Designing a nanobody against hydroxyisourate hydrolase

The target is hydroxyisourate hydrolase from Actinomycetes: MTVSAHVLDGVRGGPVAGVGVRLDRLRGDGTWHRITEGTTDRNGRFGCFESGGLSTGTYRWVFAAGDFFARQNVSSFHPEVPVVFAVEDSSQKYHVPLLLSPFSYTTYRGY

The starting nanobody, numbered sequentially along its chain: QVQLQESGGGLVQAGGSLRLSCAASGNISNDPYLGWYRQAPGKEREFVAAIILRVMLFYADSVKGRFTISRDNAKNTVYLQMNSLKPEDTAVYYCASGHGDYWGQGTQVTVSS

Predicted complex (target, then binder):
Amino acid sequence: MTVSAHVLDGVRGGPVAGVGVRLDRLRGDGTWHRITEGTTDRNGRFGCFESGGLSTGTYRWVFAAGDFFARQNVSSFHPEVPVVFAVEDSSQKYHVPLLLSPFSYTTYRGY
Amino acid sequence: QVQLQESGGGLVQAGGSLRLSCAASGNISNDPYLGWYRQAPGKEREFVAAIILRVMLFYADSVKGRFTISRDNAKNTVYLQMNSLKPEDTAVYYCASGHGDYWGQGTQVTVSS
């Protein structure tokens, strides 16, 4: 996979399935274009493969945290969690983990 | 590519202790995710413990207070110290790195009553 996301439970650290995710790319006019969307699998992962690598540019993963917690009948703070990142080298893999809790999150660049 | 190999499993009486090791063939010192999972016969693989960003420690509720995850970057190794073992801990234990991209072959832990 050339670009991926991984949702982990921010309290327990285990994988979180069923989180809605989407990947967008920033256009020249400042609007976002949807590349792909889906839900995290049983391992908490979602991603795609792009032959030849990801084009340079600005992207975001958007995690539908609010909807996820609402389905669990859990109060939460963030309706969505957007993680904006830059692709400066099309030959690299871009992995975006998200530690998700009802009222906080942590993200960083994964390997 | 990272290759992982677990060791340290075996047969132990309930209440006993074991330390599992996970040796890596590649450098894992900068890997932000190192974890342990287990799979009992007829069950899905389940999360046990993880070290995230080298310092954040996480444990499944069923093992909290009994198991401790740690890492030794000089030895390129991850450990799981398992104390106060119960028959319910019987499983094949797997280590994982790269946010689940790399898995070991597993080591059997059997806890007799």

Every structure and every effect on binding here comes from computation, with nothing measured.

Mutant 1. We begin with Y33I/F58Y, made on the starting nanobody, our template until something improves on it. Y33 in CDR1 rests against target L8, while F58 in CDR2 lies along target loop residues V11, R12 and G13. Predicted binding is weaker, and the mutant has no reliable placement on the target. Isoleucine may lack the reach of tyrosine, or the new hydroxyl at 58 may fit poorly against the loop.

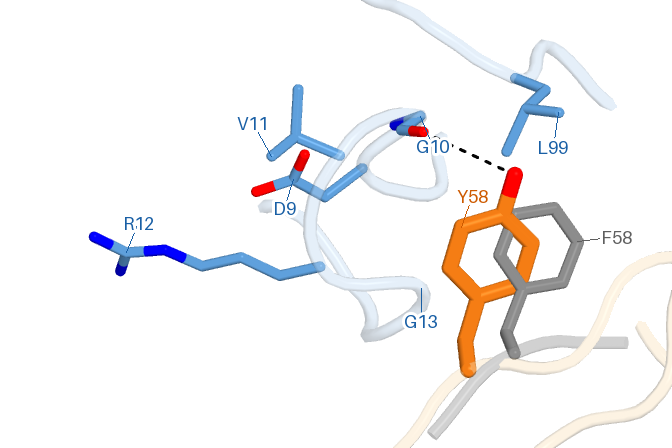
The binder's F58Y change, with the old side chain in gray, the new one in orange and target residues including V11, R12 and G13 in blue. Throughout, dashed lines are the polar contacts of just the one model drawn; the text counts only contacts that most of the models share.

Mutant 2. Next comes Y59N/H99Y. Y59 in CDR2 only grazes target R12. H99 in CDR3 hydrogen-bonds to target H6 and Y108, packs against both and against H95 and P97, and makes a backbone hydrogen bond to R45. The modelled interface deteriorates, leaving no dependable pose. We might suspect the histidine change, since tyrosine is longer and cannot reproduce its ring nitrogens, but it isn't tested alone.

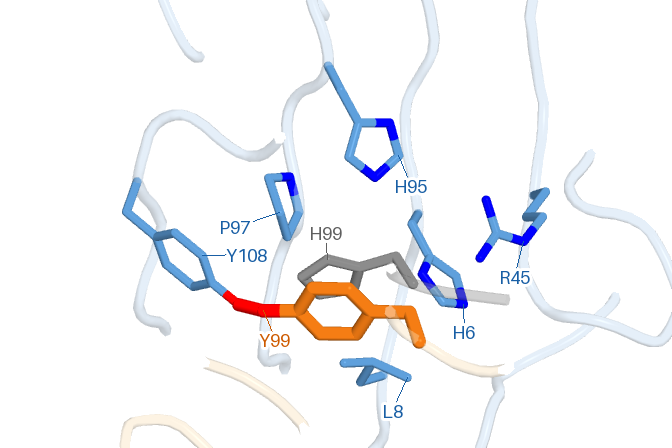
H99Y among target H6, R45, H95, P97 and Y108.

Mutant 3. In N30V/M56Y, we replace a CDR1 asparagine that brushes target Y111 and a CDR2 methionine that packs against target L99. The result is weaker predicted binding, with the nanobody's position uncertain. Methionine can bend around a leucine, and a rigid tyrosine ring may adapt less well. The loss of the polar asparagine could also contribute.

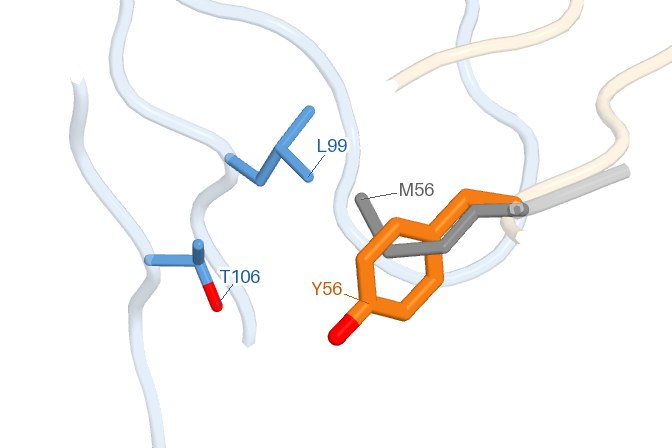
M56Y beside target L99 and T106.

Mutant 4. Now we turn to CDR3 with G98S/D101W. G98 makes only slight contact with target R45 and Y111, and D101 forms a salt bridge with R45. The modelled interface improves, so this becomes the template. W101 gives up the salt bridge and packs against target K93 and Y111, while S98 lightly touches G110 and Y111. Elsewhere, binder P32 picks up target G110, and binder H99 stops packing on target H6. The broad tryptophan ring may repay the lost charge pair, or serine may steady the loop; we can't divide the credit.

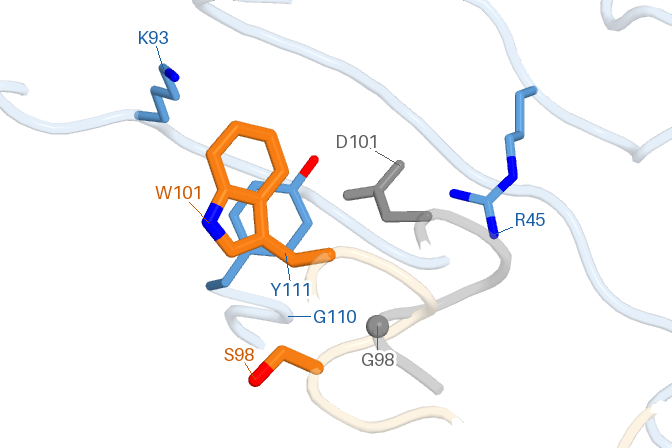
G98S/D101W with target R45, K93, G110 and Y111.

Mutant 5. L57R/W101D puts a positive charge at a CDR2 position with no lasting target contact, and restores aspartate where tryptophan meets target K93 and Y111. Against the new template, predicted binding is weaker, and no clear binding geometry emerges. Losing the tryptophan's packing could explain this, as could an effect of arginine on the shape of CDR2.

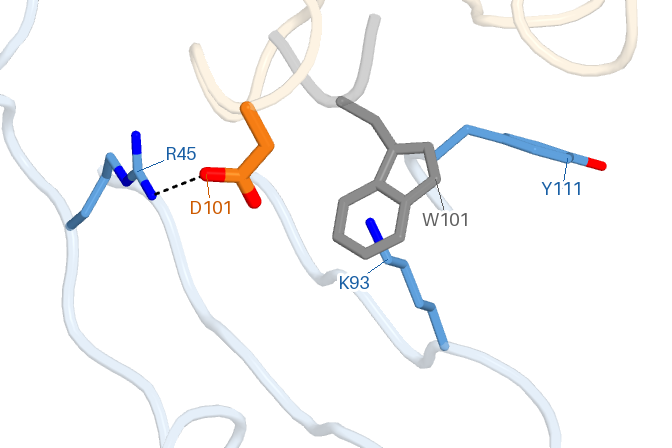
W101D near target R45, K93 and Y111.

Mutant 6. L57R/G100L pairs that same arginine with a leucine in CDR3, and keeps W101. Neither L57 nor G100 touches the target consistently. Here the modelled interface deteriorates sharply, and the mutant can't be placed with confidence. The old contacts offer no explanation. Either change could act indirectly, by altering a loop or crowding a neighbor.

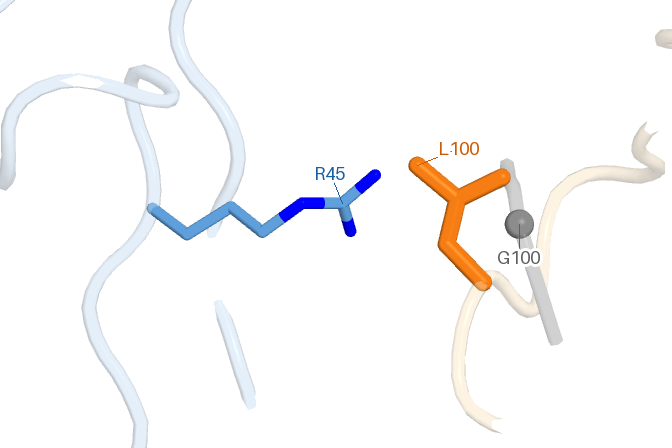
G100L, laid onto the template's pose, with target R45.

Mutant 7. Both changes in L53H/F58S lie in CDR2, where L53 packs against target Y108 and F58 covers target V11, R12 and G13. Predicted binding is much weaker, with no trustworthy pose. Two hydrophobic side chains have become polar ones, and serine is probably too small to cover the loop as a phenyl ring does.

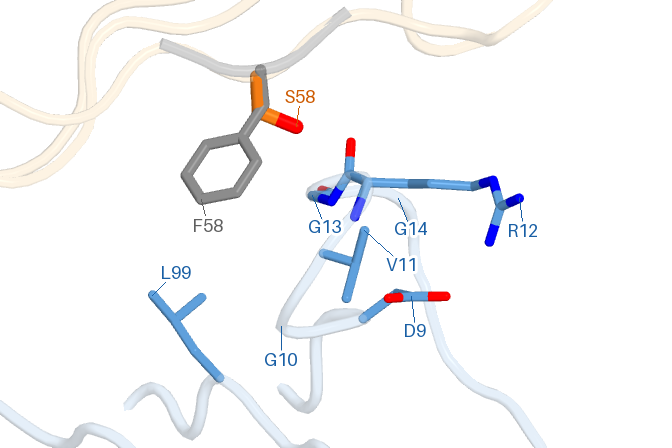
F58S, laid onto the template's pose, beside the target loop from D9 to G14.

Mutant 8. With P32D/Y59L, we change a CDR1 proline that sits against target Y108 and G110, along with the tyrosine that skims target R12. We see a large deterioration in the modelled interface, and the pose is unresolved. Proline both restrains the backbone and offers a nonpolar surface, so a charged aspartate may fall short in both roles. The leucine's share is unknown.

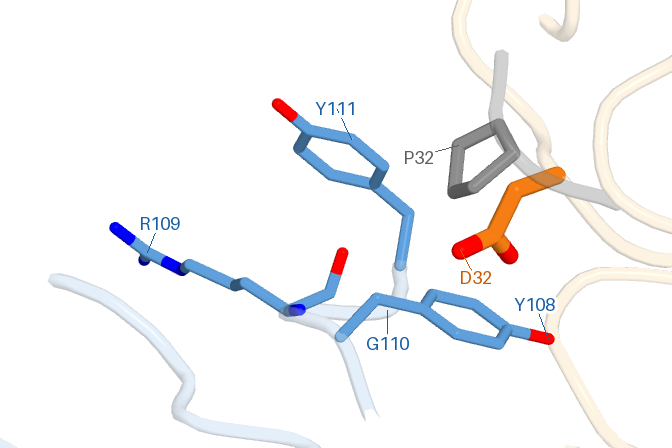
P32D facing target Y108, R109, G110 and Y111.

Mutant 9. S98V/W101V places two valines in CDR3. S98 is in light contact with target G110 and Y111, and W101 leans on target K93 and Y111. This mutant's predicted binding is weaker, and its placement is doubtful. Valine at 101 offers neither a broad ring nor a charge for target R45, and a branched residue at 98 may constrain the loop.

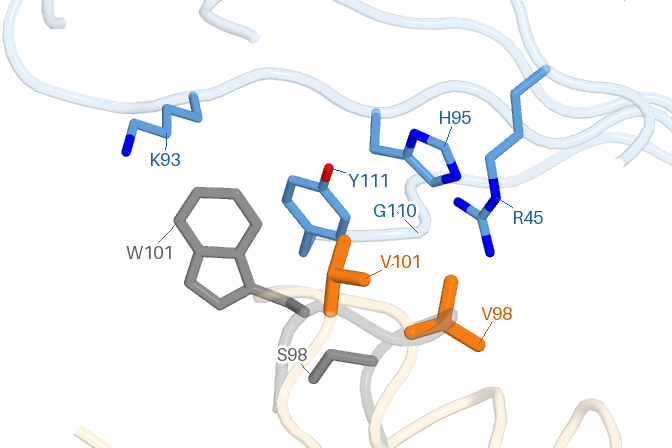
S98V/W101V, laid onto the template's pose, with target R45, K93, G110 and Y111.

Mutant 10. Back in CDR2, L53Y/Y59I alters the leucine against target Y108 and the tyrosine at the fringe of target R12. The modelled interface deteriorates badly, without a convincing pose. We might picture two tyrosines stacking, but the larger side chain at 53 may not fit comfortably. Isoleucine at 59 could equally be disturbing the binder's own structure.

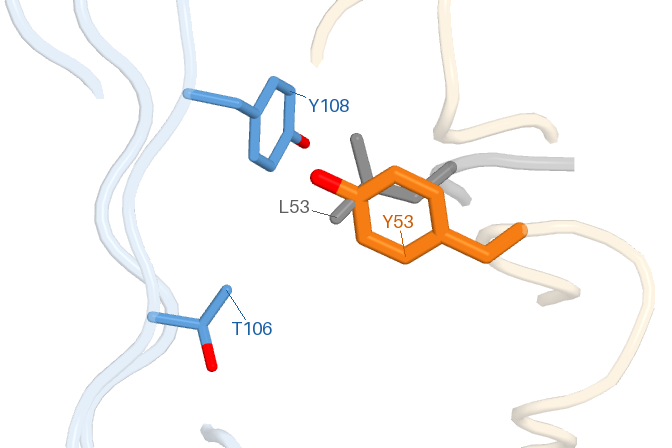
L53Y next to target T106 and Y108.

Mutant 11. Consider Y33F/S98I. In this template, Y33 just reaches target L8, and S98 just reaches target G110 and Y111. Predicted binding comes out far weaker, and we have no firm geometry to inspect. Such light contacts hardly explain so large a loss. Isoleucine may be too bulky at the base of CDR3, or the hydroxyl of Y33 may have a supporting role.

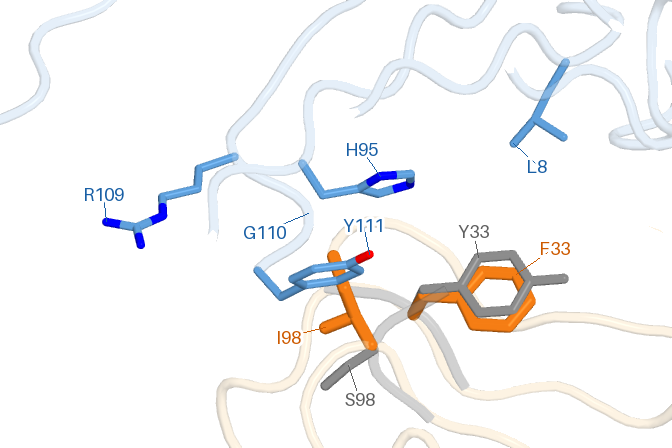
Y33F/S98I, laid onto the template's pose, with target L8, H95, G110 and Y111.

Mutant 12. P32N/W101D replaces the proline on target Y108 and G110, and the tryptophan on target K93 and Y111. The modelled interface deteriorates, although this time we can read the contacts. N32 keeps target Y108 but loses G110, D101 forms its salt bridge with target R45, and binder S98 gains a hydrogen bond to the backbone of target Y111. These polar gains apparently don't make up for the lost packing or the proline's rigidity.

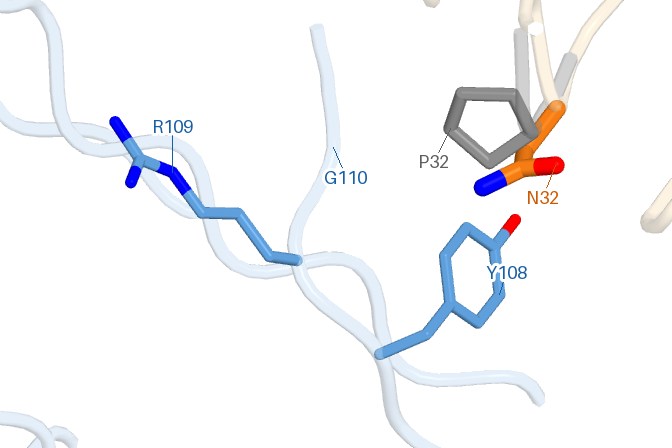
P32N alongside target Y108, R109 and G110.

Mutant 13. G100L/W101D changes adjacent CDR3 residues: the glycine, which has no regular partner on the target, and the tryptophan against target K93 and Y111. Predicted binding is much stronger, and we take this as the template. L100 packs against target H6 and N43, while D101 pairs with target R45. Binder H99 recovers its packing on target H6, and framework residues Y37 and F47 gain contact with target P15. In exchange, binder P32 loses its packing on target Y108, and binder I52 its packing on target L99. Both changes appeared earlier in unsuccessful mutants, so context matters. Perhaps leucine fits best when aspartate holds the loop near target R45, though those earlier mutants also carried L57R or P32N.

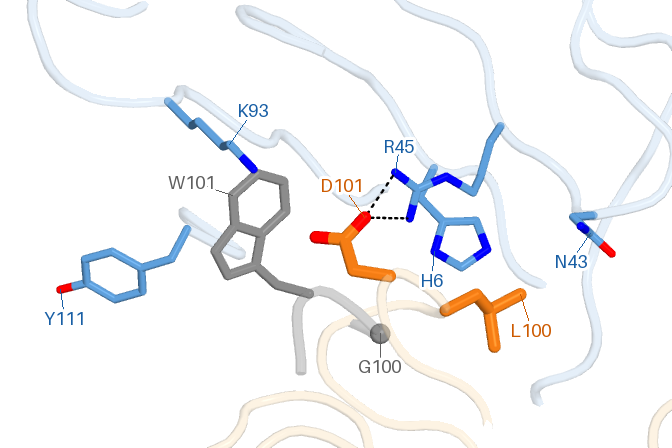
G100L/W101D with target H6, N43, R45, K93 and Y111.

Mutant 14. On this template we try Y33F/L100W. Y33 packs against target L8, and L100 against target H6 and N43. The modelled interface deteriorates steeply, and no reliable pose remains. Tryptophan may overfill the space that suits leucine. However, Y33F has now featured in two large losses, so the missing hydroxyl is also a candidate.

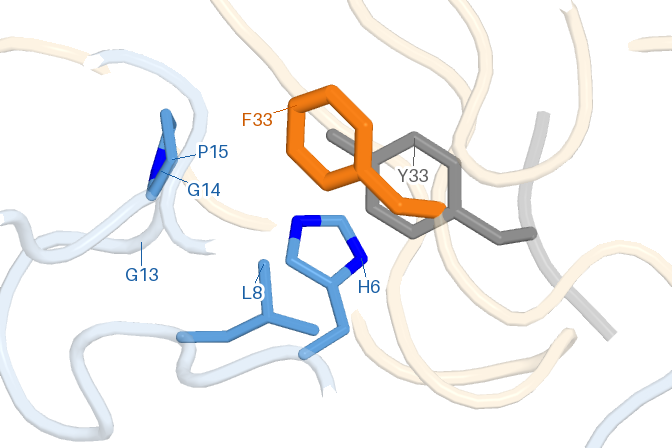
Y33F with target H6, L8, G13, G14 and P15.

Mutant 15. Y59E/L100Q introduces an acid where tyrosine grazes target R12, and an amide where leucine meets target H6 and N43. The prediction is for much weaker binding. E59 makes no steady target contact, so no salt bridge with R12 appears. Q100 packs against target R45 instead of H6 and N43, and binder I52 regains target L99. Losing the leucine's nonpolar fit is a plausible cause, though the added charge may cost something too.

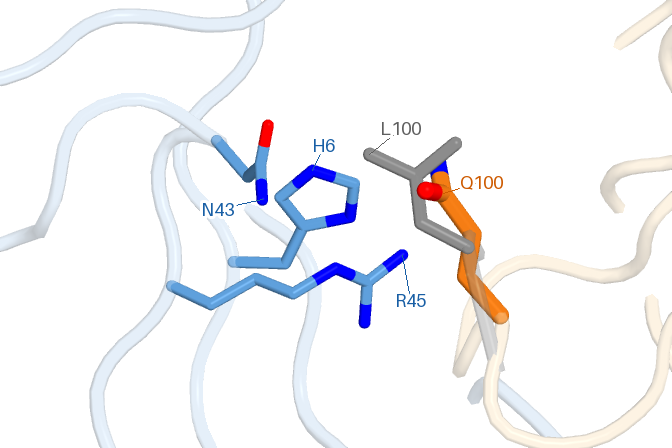
L100Q among target H6, N43 and R45.

Mutant 16. In L53F/Y59L, we again vary the CDR2 residues that pack on target Y108 and brush target R12. The modelled interface deteriorates, yet the local contacts look similar: F53 still packs on Y108, and L59 still brushes R12. Binder P32 regains target Y108, while binder Y37 loses target P15. The larger ring may shift the nanobody slightly, but these contacts don't settle the cause.

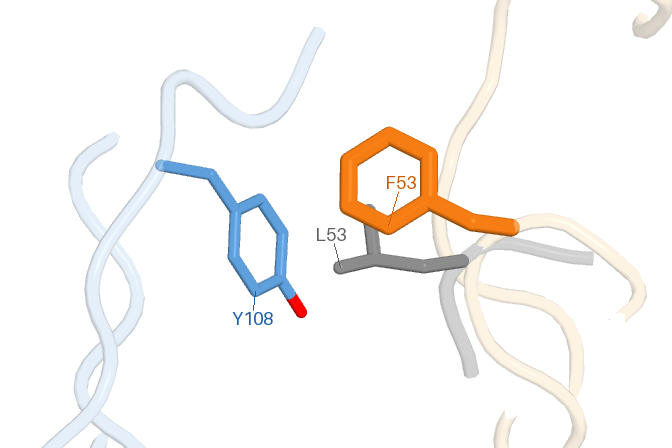
L53F against target Y108.

Mutant 17. Y33F/S98K removes the hydroxyl from the tyrosine on target L8, and puts lysine in place of a serine that now lightly touches target R45. Predicted binding is far weaker, and the nanobody's orientation is uncertain. A long, positive side chain could crowd CDR3 or repel target R45. Once more, we can't separate that from the effect of Y33F.

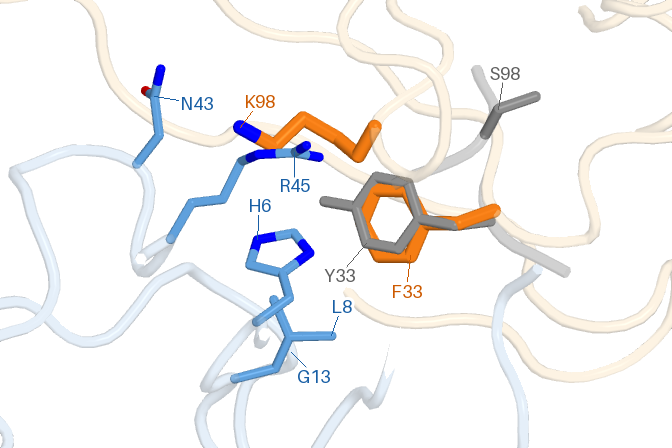
Y33F/S98K, laid onto the template's pose, with target H6, L8, N43 and R45.

Mutant 18. P32T/I52H changes the CDR1 proline against target G110 and a CDR2 isoleucine with glancing contacts to target L8, G13, L99 and Y108. The modelled interface deteriorates greatly, and no credible pose is found. Histidine may be too polar for these largely hydrophobic surroundings, and threonine may leave CDR1 less well ordered.

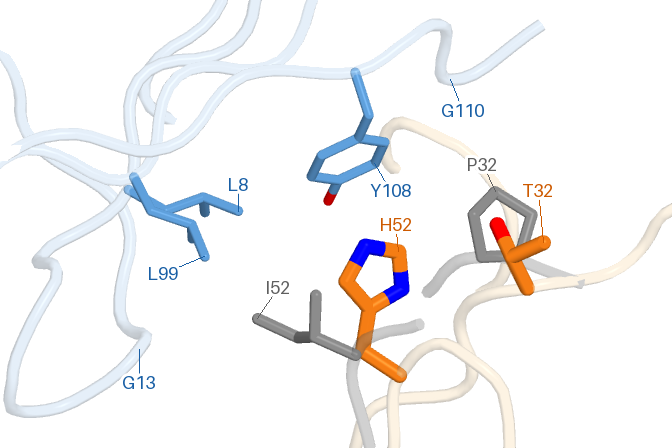
P32T/I52H, laid onto the template's pose, with target L8, G13, L99, Y108 and G110.

The best design overall is mutant 13, which differs from the start by G98S/G100L, with position 101 back to aspartate. Its predicted binding is much stronger than the starting nanobody's, and its modelled interface carries moderate confidence.

Here is its sequence: QVQLQESGGGLVQAGGSLRLSCAASGNISNDPYLGWYRQAPGKEREFVAAIILRVMLFYADSVKGRFTISRDNAKNTVYLQMNSLKPEDTAVYYCASSHLDYWGQGTQVTVSS

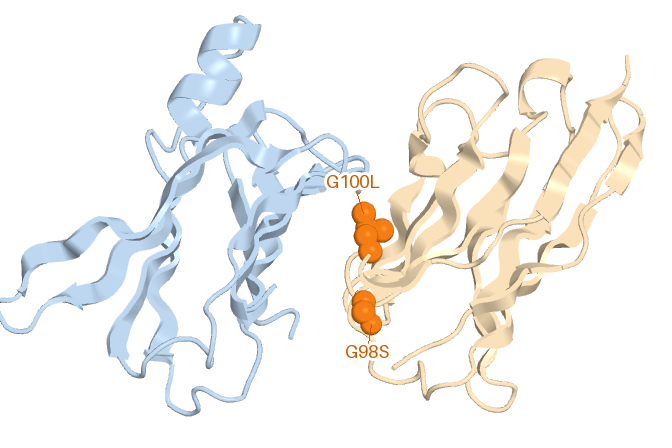
The final complex, with the target in pale blue, the binder in pale orange and the side chains that differ from the start as orange spheres.

So what does this target want? The predictions favor a CDR3 with histidine at 99, hydrogen-bonding to target H6 and Y108 and packing against H95, P97 and G110. Beside it, they favor a medium-sized hydrophobic leucine at 100 for target H6 and N43, and aspartate at 101 for target R45. Tryptophan at 101 does well only in a design with glycine at 100. Position 98 appears to need a small side chain.

Around that core, the predictions favor keeping the binder's aromatic residues: F58 and F47 along the target loop from V11 to P15, Y37 on target P15, and Y33 on target L8. Binder P32 and L53 supply compact nonpolar contacts to target G110 and Y108, and framework E44 forms a salt bridge with target R42.

The predictions argue against larger residues at binder position 98, tryptophan or glutamine at 100, polar replacements at 32 and 52, and rings at 53. Mutants that alter Y33, L57, F58 or Y59 also fare worse, even where the original residue hardly meets the target. Since every mutant carries two changes, these preferences are inferences from pairs.